Shaping a minibinder against a streptococcal thioredoxin domain

A surface that mixes exposed backbone, aromatic rings and charges of both signs asks a binder to satisfy hydrogen bonds, cover nonpolar patches and accommodate charged groups all at once. Here that surface belongs to a thioredoxin domain-containing protein from Streptococcus, and its partner is a 66-residue minibinder. Nothing has been assayed: all structures and effects on binding are a model's predictions.

Target sequence: MDFQEAVSGFEEISISTLEQKLNSEDTIIVFFGRSTCPYCRRFAPKLAQVAQEKALQVYFIDTDNLVDFEDIQDFRYQYGIKTVPGLLVGNTESVEVVCDSSLSPTEIATFILGGAEK

Starting binder: HYYDPNGKRFSASRGGPLTPEEGLAAALERLEFLKNNPDAEEDPALIMAELRRQIRYLRRKIRRQQ

Backbone model:
């Protein structure tokens, strides 16, 4: 599975939409990445596997998106997304982020479900 | 918020996203960690390049606010 196939099941959103969703009571899952990053190409298929197996909605922020560039960079420093791939689980009460392309599908699922429970 | 010493995780209450100055400090801390612990990553040079880009962005942003 290549990067584009992996992210095809995610919904690409703007930072403005992401902030609206974080201000709701719903817990959301957001992937930050780009197709030109080798770590992102390794990580995205694993995330897609977890999302499909657990029936999870994953949102996608493409860090190569120049229209939204400054909003993306601002959001990243504000929420500790220093590198890509970045995986965020958040809601109105908290934001949890991991930037670790080496996570297994099981570790990804554990991070997502642990964040969602809080 | 909580900062992971290995720099791979971040937790925050929703009422407290980082300021530009705090974001810069966090990126610098991660960069310094990797300089001292290159075996913590498969390709530390790639990760440090990402961090240096974020650091440059934050320094420009802080200057613009002055």
């Amino acid at each position: 599975m290549d990067f584009q196939e992996a992210v095809s099941g995610f919904e690409e959103i703007s930072i403005s939409t992401l902030e609206q969703k974080l201000n709701s009571e719903d817990t959301i899952i957001v992937f930050f990445g780009r197709s030109t990053c080798p770590y992102c190409r390794r990580f995205a298929p694993k995330l897609a596997q977890v999302a499909q197996e657990k029936a999870l909605q994953v949102y996608f922020i493409d860090t190569d998106n120049l229209v939204d560039f400054e909003d993306i960079q601002d959001f990243r420093y504000q929420y500790g997304i220093k590198t890509v791939p970045g995986l965020l689980v958040g809601n109105t009460e908290s934001v949890e982020v991991v930037c670790d392309s080496s996570l297994s599908p099981t570790e990804i699922a554990t991070f997502i479900l642990g964040g969602a429970e809080k | 918020h909580y900062y992971d010493p290995n720099g791979k995780r971040f937790s925050a209450s929703r009422g407290g996203p980082l300021t530009p100055e705090e974001g810069l400090a966090a990126a610098l801390e991660r960069l310094e960690f990797l300089k001292n612990n290159p075996d913590a990553e498969e390709d530390p040079a790639l990760i440090m390049a990402e961090l240096r880009r974020q650091i440059r962005y934050l320094r420009r942003k802080i200057r613009r606010q002055q």

Each step modifies the current lead, meaning the best design so far, and is compared with it. Target residues are always labelled as such; all others are the binder's.

1. What do S13D, R14H, P17Y and Q54D together do to affinity? Result: They greatly reduce predicted affinity, and the starting design stays. Beforehand, S13 and R14 only graze the target near its E93, P17 rests on target Q78 and Y79, and Q54 hydrogen-bonds to target Q73. The variant cannot be placed reliably, and no single substitution can be blamed.

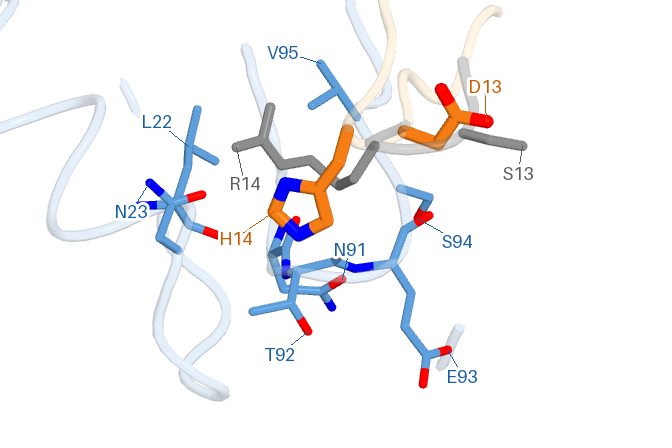
R14H and S13D laid onto the earlier design's pose near target N91, T92, E93 and S94, with old side chains gray, new ones orange and target residues blue. Dashes in these pictures mark polar contacts in a single prediction; only those that persist from model to model count as bonds in the text.

2. How does binding fare with K8E, F10A, S11R and P20Y? Result: It is predicted to weaken sharply, so the set is dropped. In the current lead, K8 pairs with target D100, F10 covers target Y79 and G80, S11 hydrogen-bonds to target E96, and P20 meets target Y77. No dependable complex emerges afterward. Putting an acid beside an acid and removing an aromatic ring are plausible costs, though neither is isolated.

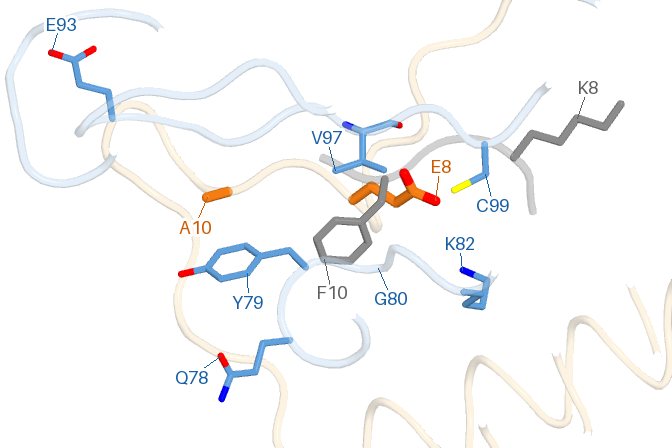
K8E and F10A laid onto the earlier design's pose, with target Y79, G80, V97 and C99.

3. Is P20L a gain, a loss or a wash? Result: A large predicted loss, and proline stays. P20 sits in the first helix against target Y77, whereas the leucine variant has no clear binding position. Proline is compact and restricts the backbone, so leucine may disturb either the local fit or the shape of the helix.

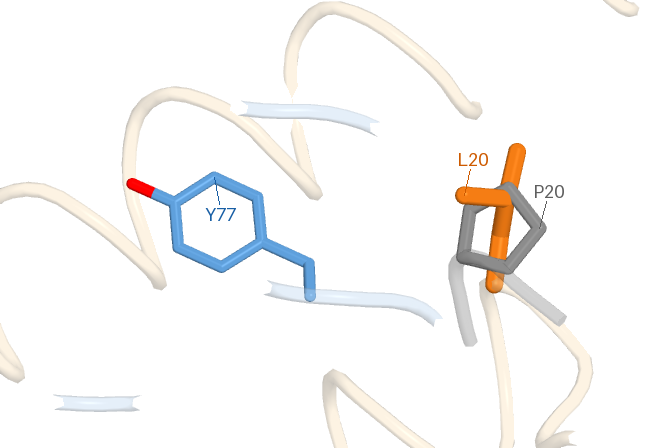
P20L beside target Y77.

4. With Y3Q, A12L, E41F and L51Y, would the binder hold the target more firmly? Result: No, less firmly by prediction, and none is kept. Originally, loop residues Y3 and E41 brush target K82 and Y39 respectively, A12 pairs its backbone with target V95, and L51 leans on target K82. The new arrangement is too uncertain to show what causes the decline.

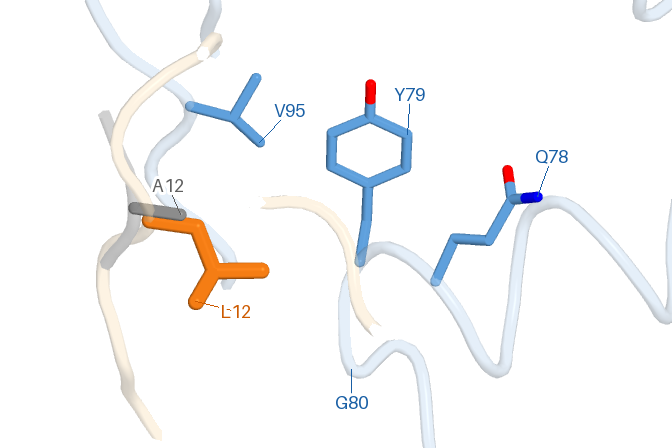
A12L with target Q78, Y79, G80 and V95.

5. How does A27L compare with the current lead? Result: It is predicted to outperform it by a wide margin and is carried forward. Alanine in the first helix scarcely reaches target K82, while leucine packs against it. Elsewhere, E41 gains a hydrogen bond to target Y39, and Q54 to the backbone of target K82. Lysine has a long hydrocarbon stem beneath its charge, so leucine probably supplies nonpolar packing that alanine is too short to offer.

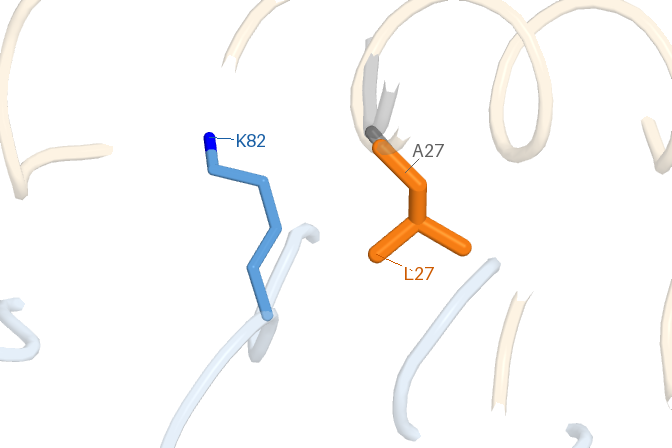
A27L beside target K82.

6. Is P20F worth making? Result: Probably not; binding is predicted to fall steeply, so P20 remains. Phenylalanine keeps proline's contact with target Y77 and adds target D74 and Q78. However, Y57 stops packing on target D74, K61 leaves target Y77, and E41 loses its hydrogen bond to target Y39. Taken with P20L, this suggests that the position suits a compact proline better than a larger hydrophobic residue.

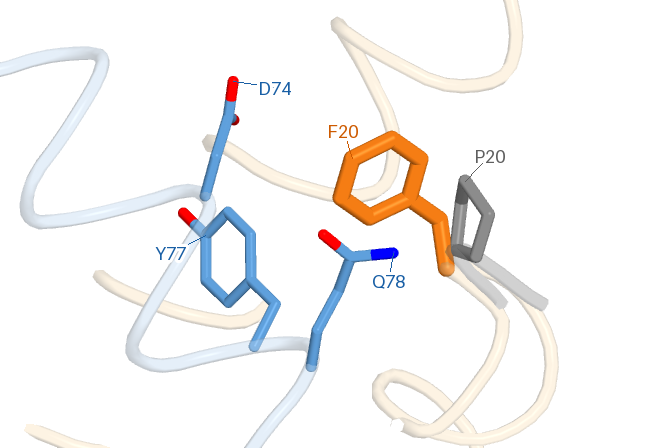
P20F with target D74, Y77 and Q78.

7. What does Y57T do to affinity? Result: It reduces predicted affinity severely, and tyrosine is retained. From the second helix, Y57 lies against target F69, Q73 and D74 and hydrogen-bonds to that aspartate. The threonine variant yields no trustworthy pose. Threonine also has a hydroxyl, but it probably lacks the reach and broad ring surface these contacts require.

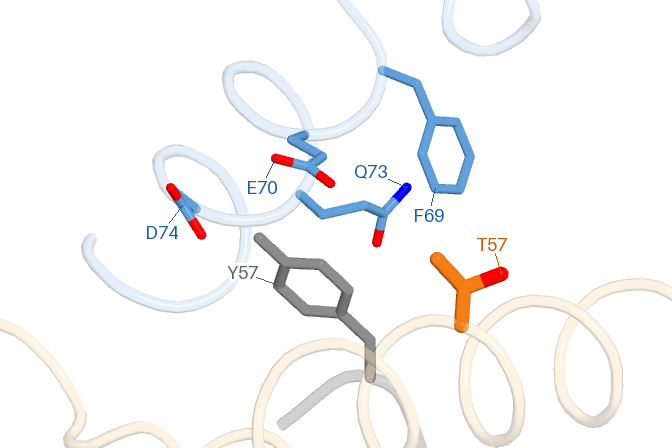
Y57T with target F69, E70, Q73 and D74.

8. How does binding fare with S13Y, E41P, E50V and Q54L? Result: It weakens greatly in the prediction, and the current lead stands. Before the change, S13 skims target E93 and S94, E41 hydrogen-bonds to target Y39, E50 forms salt bridges with target R34 and R76, and Q54 bonds to the backbone of target K82. Valine and leucine cannot make such polar interactions, but with no settled pose and several substitutions, the cause stays open.

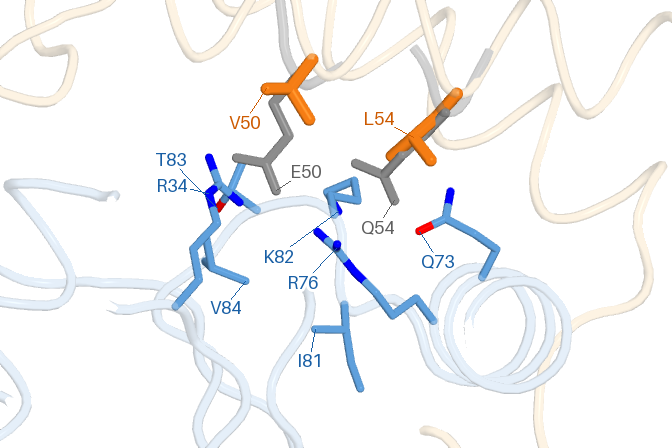
E50V and Q54L laid onto the earlier design's pose, with target R34, Q73, R76 and K82.

9. Is A12G a gain, a loss or a wash? Result: A predicted wash, so alanine stays. Either residue at this strand position makes a backbone hydrogen bond with the backbone of target V95. That interaction needs no side chain, which probably explains why removing the methyl group matters little.

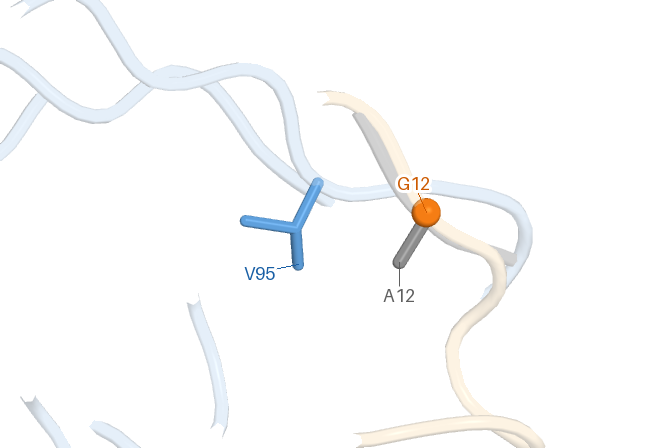
A12G beside target V95.

10. With K8I, L18Q, Q54D and Y57Q, would the binder hold on more firmly? Result: No, far less firmly according to the model, and the set is discarded. The substitutions replace the lysine paired with target D100, the loop leucine resting on target Q78, the glutamine bonded to target K82 and the tyrosine covering target F69 and Q73. The new contacts cannot be read with confidence. Step 7 makes the loss of Y57 a suspect, without clearing the others.

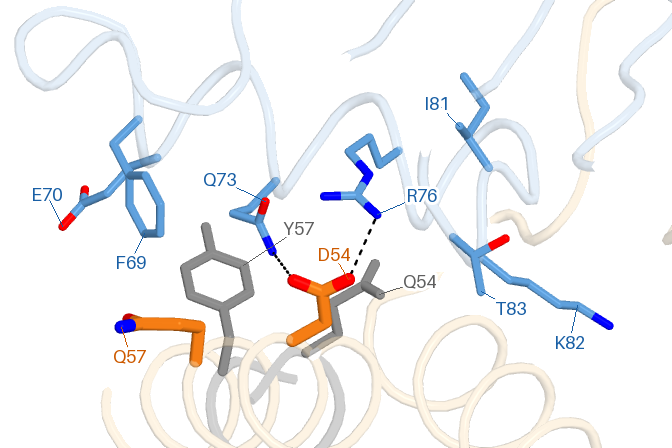
Y57Q and Q54D with target F69, Q73, R76 and K82.

11. How does the combination R14I, P17L, L58G and K61R compare with the current lead? Result: It is predicted to underperform it badly and is not kept. In the current lead, R14 hydrogen-bonds to target N23 and Y79; isoleucine loses these bonds, lying along target T92 to S94 with a backbone bond to target E93. L17 keeps proline's partners, and R61 keeps the salt bridge to target D74. Positions 20, 58 and 61 all stop packing on target Y77, although L27 now reaches it and G58 bonds to it through the backbone. Disturbed packing there, the lost arginine and a flexible glycine within a helix could each contribute.

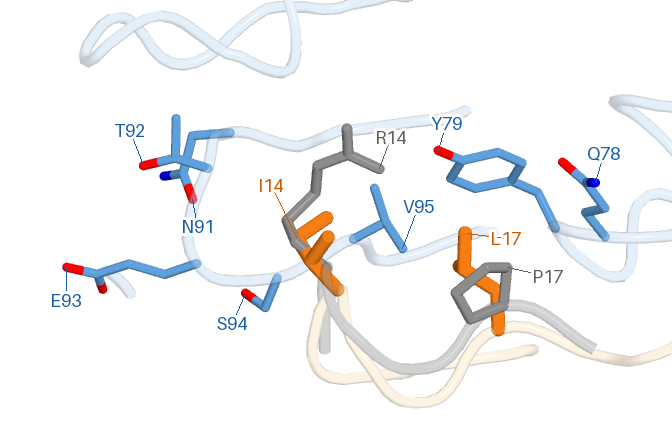
R14I and P17L with target Q78, Y79, T92, E93 and S94.

12. Is R30E worth making? Result: Probably not; a large fall in binding is predicted, and arginine stays. Either side chain packs on target K82 from the first helix, and glutamate adds a salt bridge to it. Elsewhere, E50 gains contact with target T83, while E41 and E42 lose contacts with target Y39. The local chemistry looks favorable and does not explain the result, so an apparent charge pair is no guarantee.

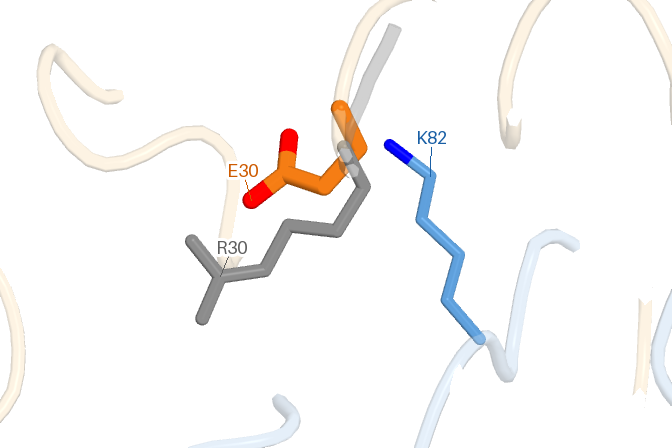
R30E beside target K82.

13. What do A12S, L27A, L28E and E50D do to affinity? Result: They reduce predicted affinity and are left behind. S12 preserves the backbone bond to target V95, D50 preserves the salt bridges to target R34 and R76, and position 28 has no lasting target contact either way. A27 largely gives up the packing on target K82. Because this reverses step 5, it is the likeliest cause, though it is not isolated here.

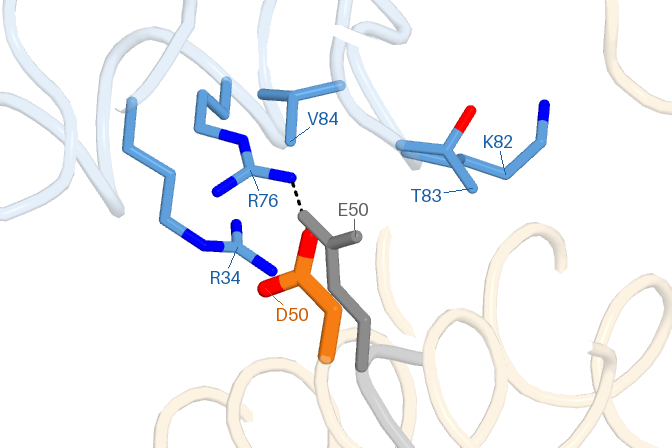
E50D with target R34, R76 and T83.

14. How does binding fare with Q54W? Result: It is predicted to weaken drastically, so glutamine remains. Q54 reaches from the second helix to hydrogen-bond with the backbone of target K82, and the model finds no convincing placement for the tryptophan variant. A bulky, rigid ring probably cannot reproduce the fit and bonding geometry of a slender amide.

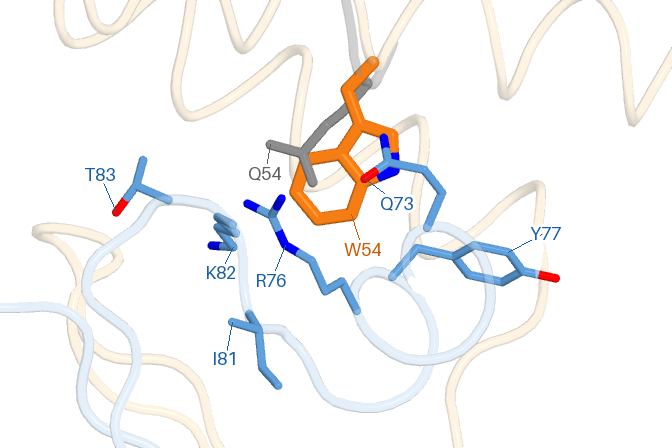
Q54W with target Q73, R76, Y77 and K82.

15. Is R53V a gain, a loss or a wash? Result: A predicted gain, and the variant becomes the current lead. R53, on the second helix, holds a positive charge close to target R34. Valine makes no persistent target contact, while D43 gains packing on target Y39. The benefit most likely comes from relieving repulsion between like charges.

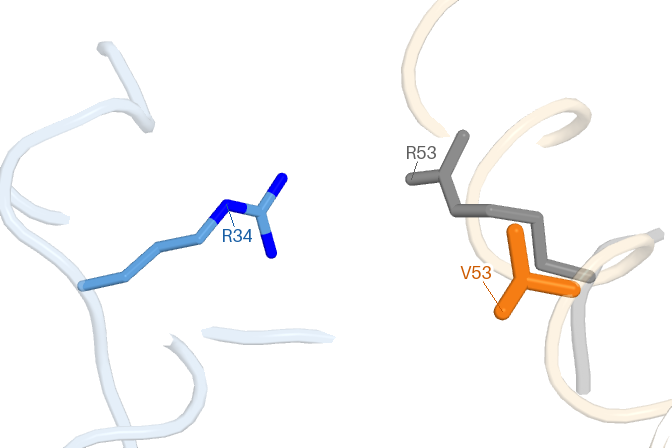
R53V beside target R34.

16. With S11T, S13P, L46F and I47F, would the binder hold on more firmly? Result: No, less firmly by prediction, and the set is dropped. T11 touches target E96 without serine's hydrogen bond, and position 13 remains at the fringe of the interface. Both phenylalanines keep contact with target Y39, F46 adding target C37 and P38 and F47 adding target T83. Proline may distort the strand, or the extra bulk may fit poorly despite touching more.

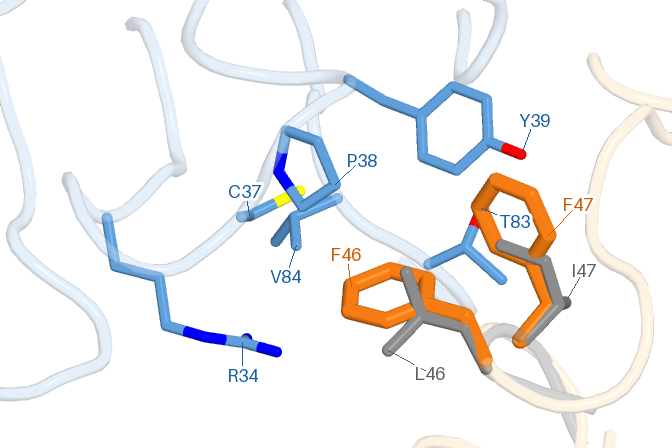
L46F and I47F with target C37, P38, Y39 and T83.

17. How does the combination S11T, F33W, K35R and I47F compare with the current lead? Result: It is predicted to roughly match it, so the lead is unchanged. T11 again trades a hydrogen bond for packing on target E96, F47 again adds target T83, and V53 now meets target F69. Positions 33 and 35 make no regular target contact. Unless they mask a cost, the shared substitutions are tolerated, pointing to S13P or L46F as the trouble in step 16.

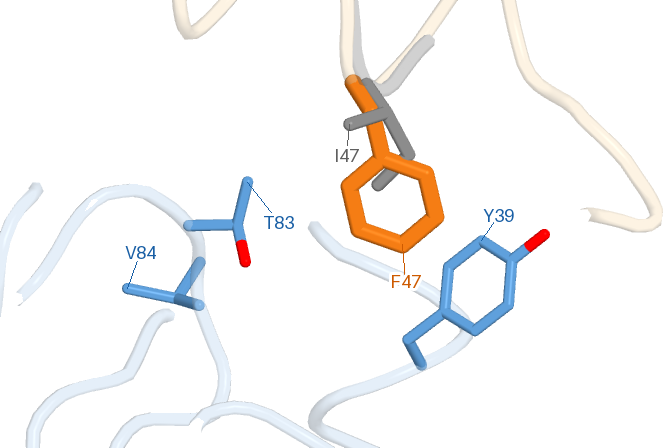
I47F with target Y39, T83 and V84.

18. Are P17E, P20H, E42Y and Q54N worth making? Result: Probably not; predicted binding drops a long way, and none is adopted. E17 adds a hydrogen bond to target Y79, and N54 bonds to target Q73 as well as the backbone of target K82. However, H20 loses contact with target Y77, and Y42 exchanges the salt bridge to target R42 for packing. Steps 3 and 6 make the loss of P20 a likely contributor.

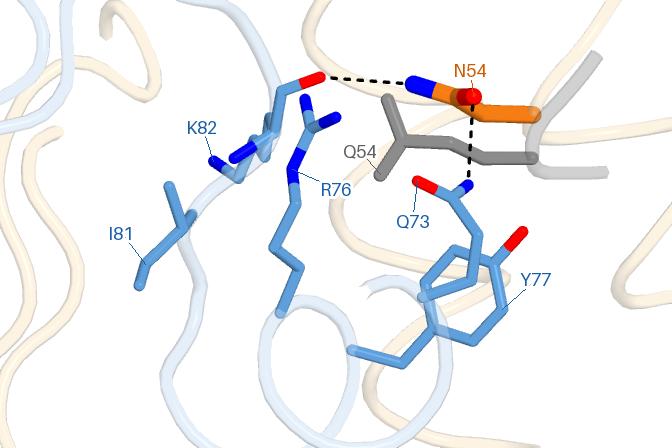
Q54N with target Q73, R76 and K82.

19. What do G16D, G23A, E50L and V53D do to affinity? Result: They raise predicted affinity, and all are carried forward. A23 packs on target Y77, which glycine hardly reaches. L50 gives up the salt bridges to target R34 and R76, keeps contact with target T83 and adds target V84. Q54 moves its hydrogen bonding to target Q73 and R76, and R30 and L51 leave target K82. Neither new aspartate makes a stable target contact, although D53 may suit the positive charge of target R34. Better nonpolar packing is a reasonable explanation, but the credit belongs to the group.

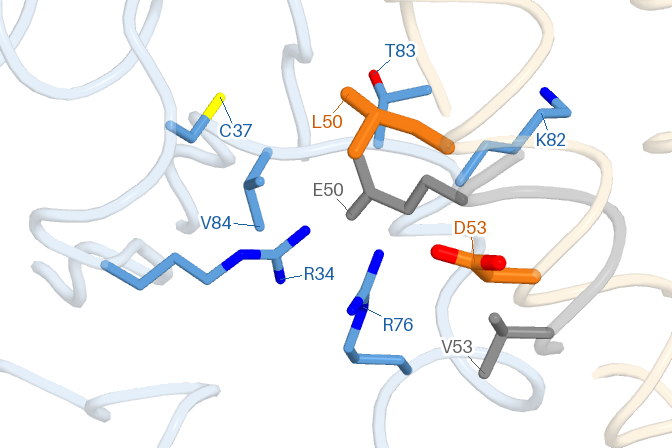
E50L and V53D with target R34, R76, T83 and V84.

The best design overall comes from step 19 and is predicted to bind far better than the start, from which it differs by G16D, G23A, A27L, E50L and R53D.

Final binder: HYYDPNGKRFSASRGDPLTPEEALAALLERLEFLKNNPDAEEDPALIMALLRDQIRYLRRKIRRQQ

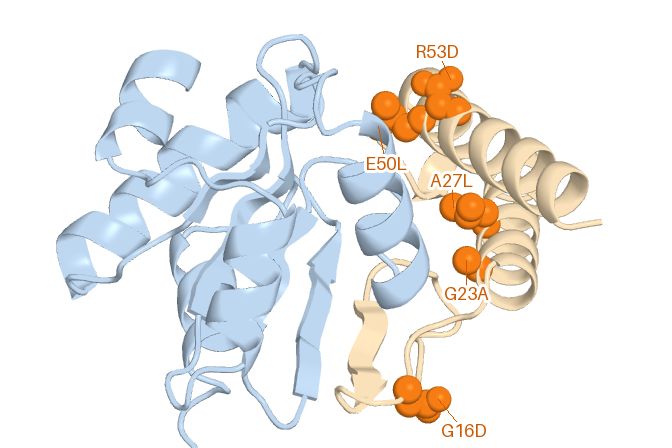
The whole final complex, with the target pale blue, the binder pale orange and the side chains that differ from the start as orange spheres.

The predictions favor a binder that pairs its backbone with the target's strand and packs helices over the neighboring surface. The backbones of K8, F10 and A12 bond to target C99, V97 and V95 respectively, with alanine or glycine serving at position 12. The ring of F10 covers target Y79 and G80, R14 reaches target N23 and the loop around target E93, and P17 and L18 rest on target Q78. D43, L46 and I47 gather around target Y39.

The clearest side-chain preferences come from single substitutions: compact proline at 20 against target Y77, leucine at 27 to reach target K82, no positive charge at 53 near target R34, glutamine over tryptophan at 54, and tyrosine at 57 across target F69, Q73 and D74. Grouped substitutions give weaker support for alanine at 23, leucine at 50, and keeping L58 and K61 against target Y77. The predictions argue against bulk at 20 or 54, short side chains at 27 or 57, and glutamate at 30, even where such a change appears to add a contact.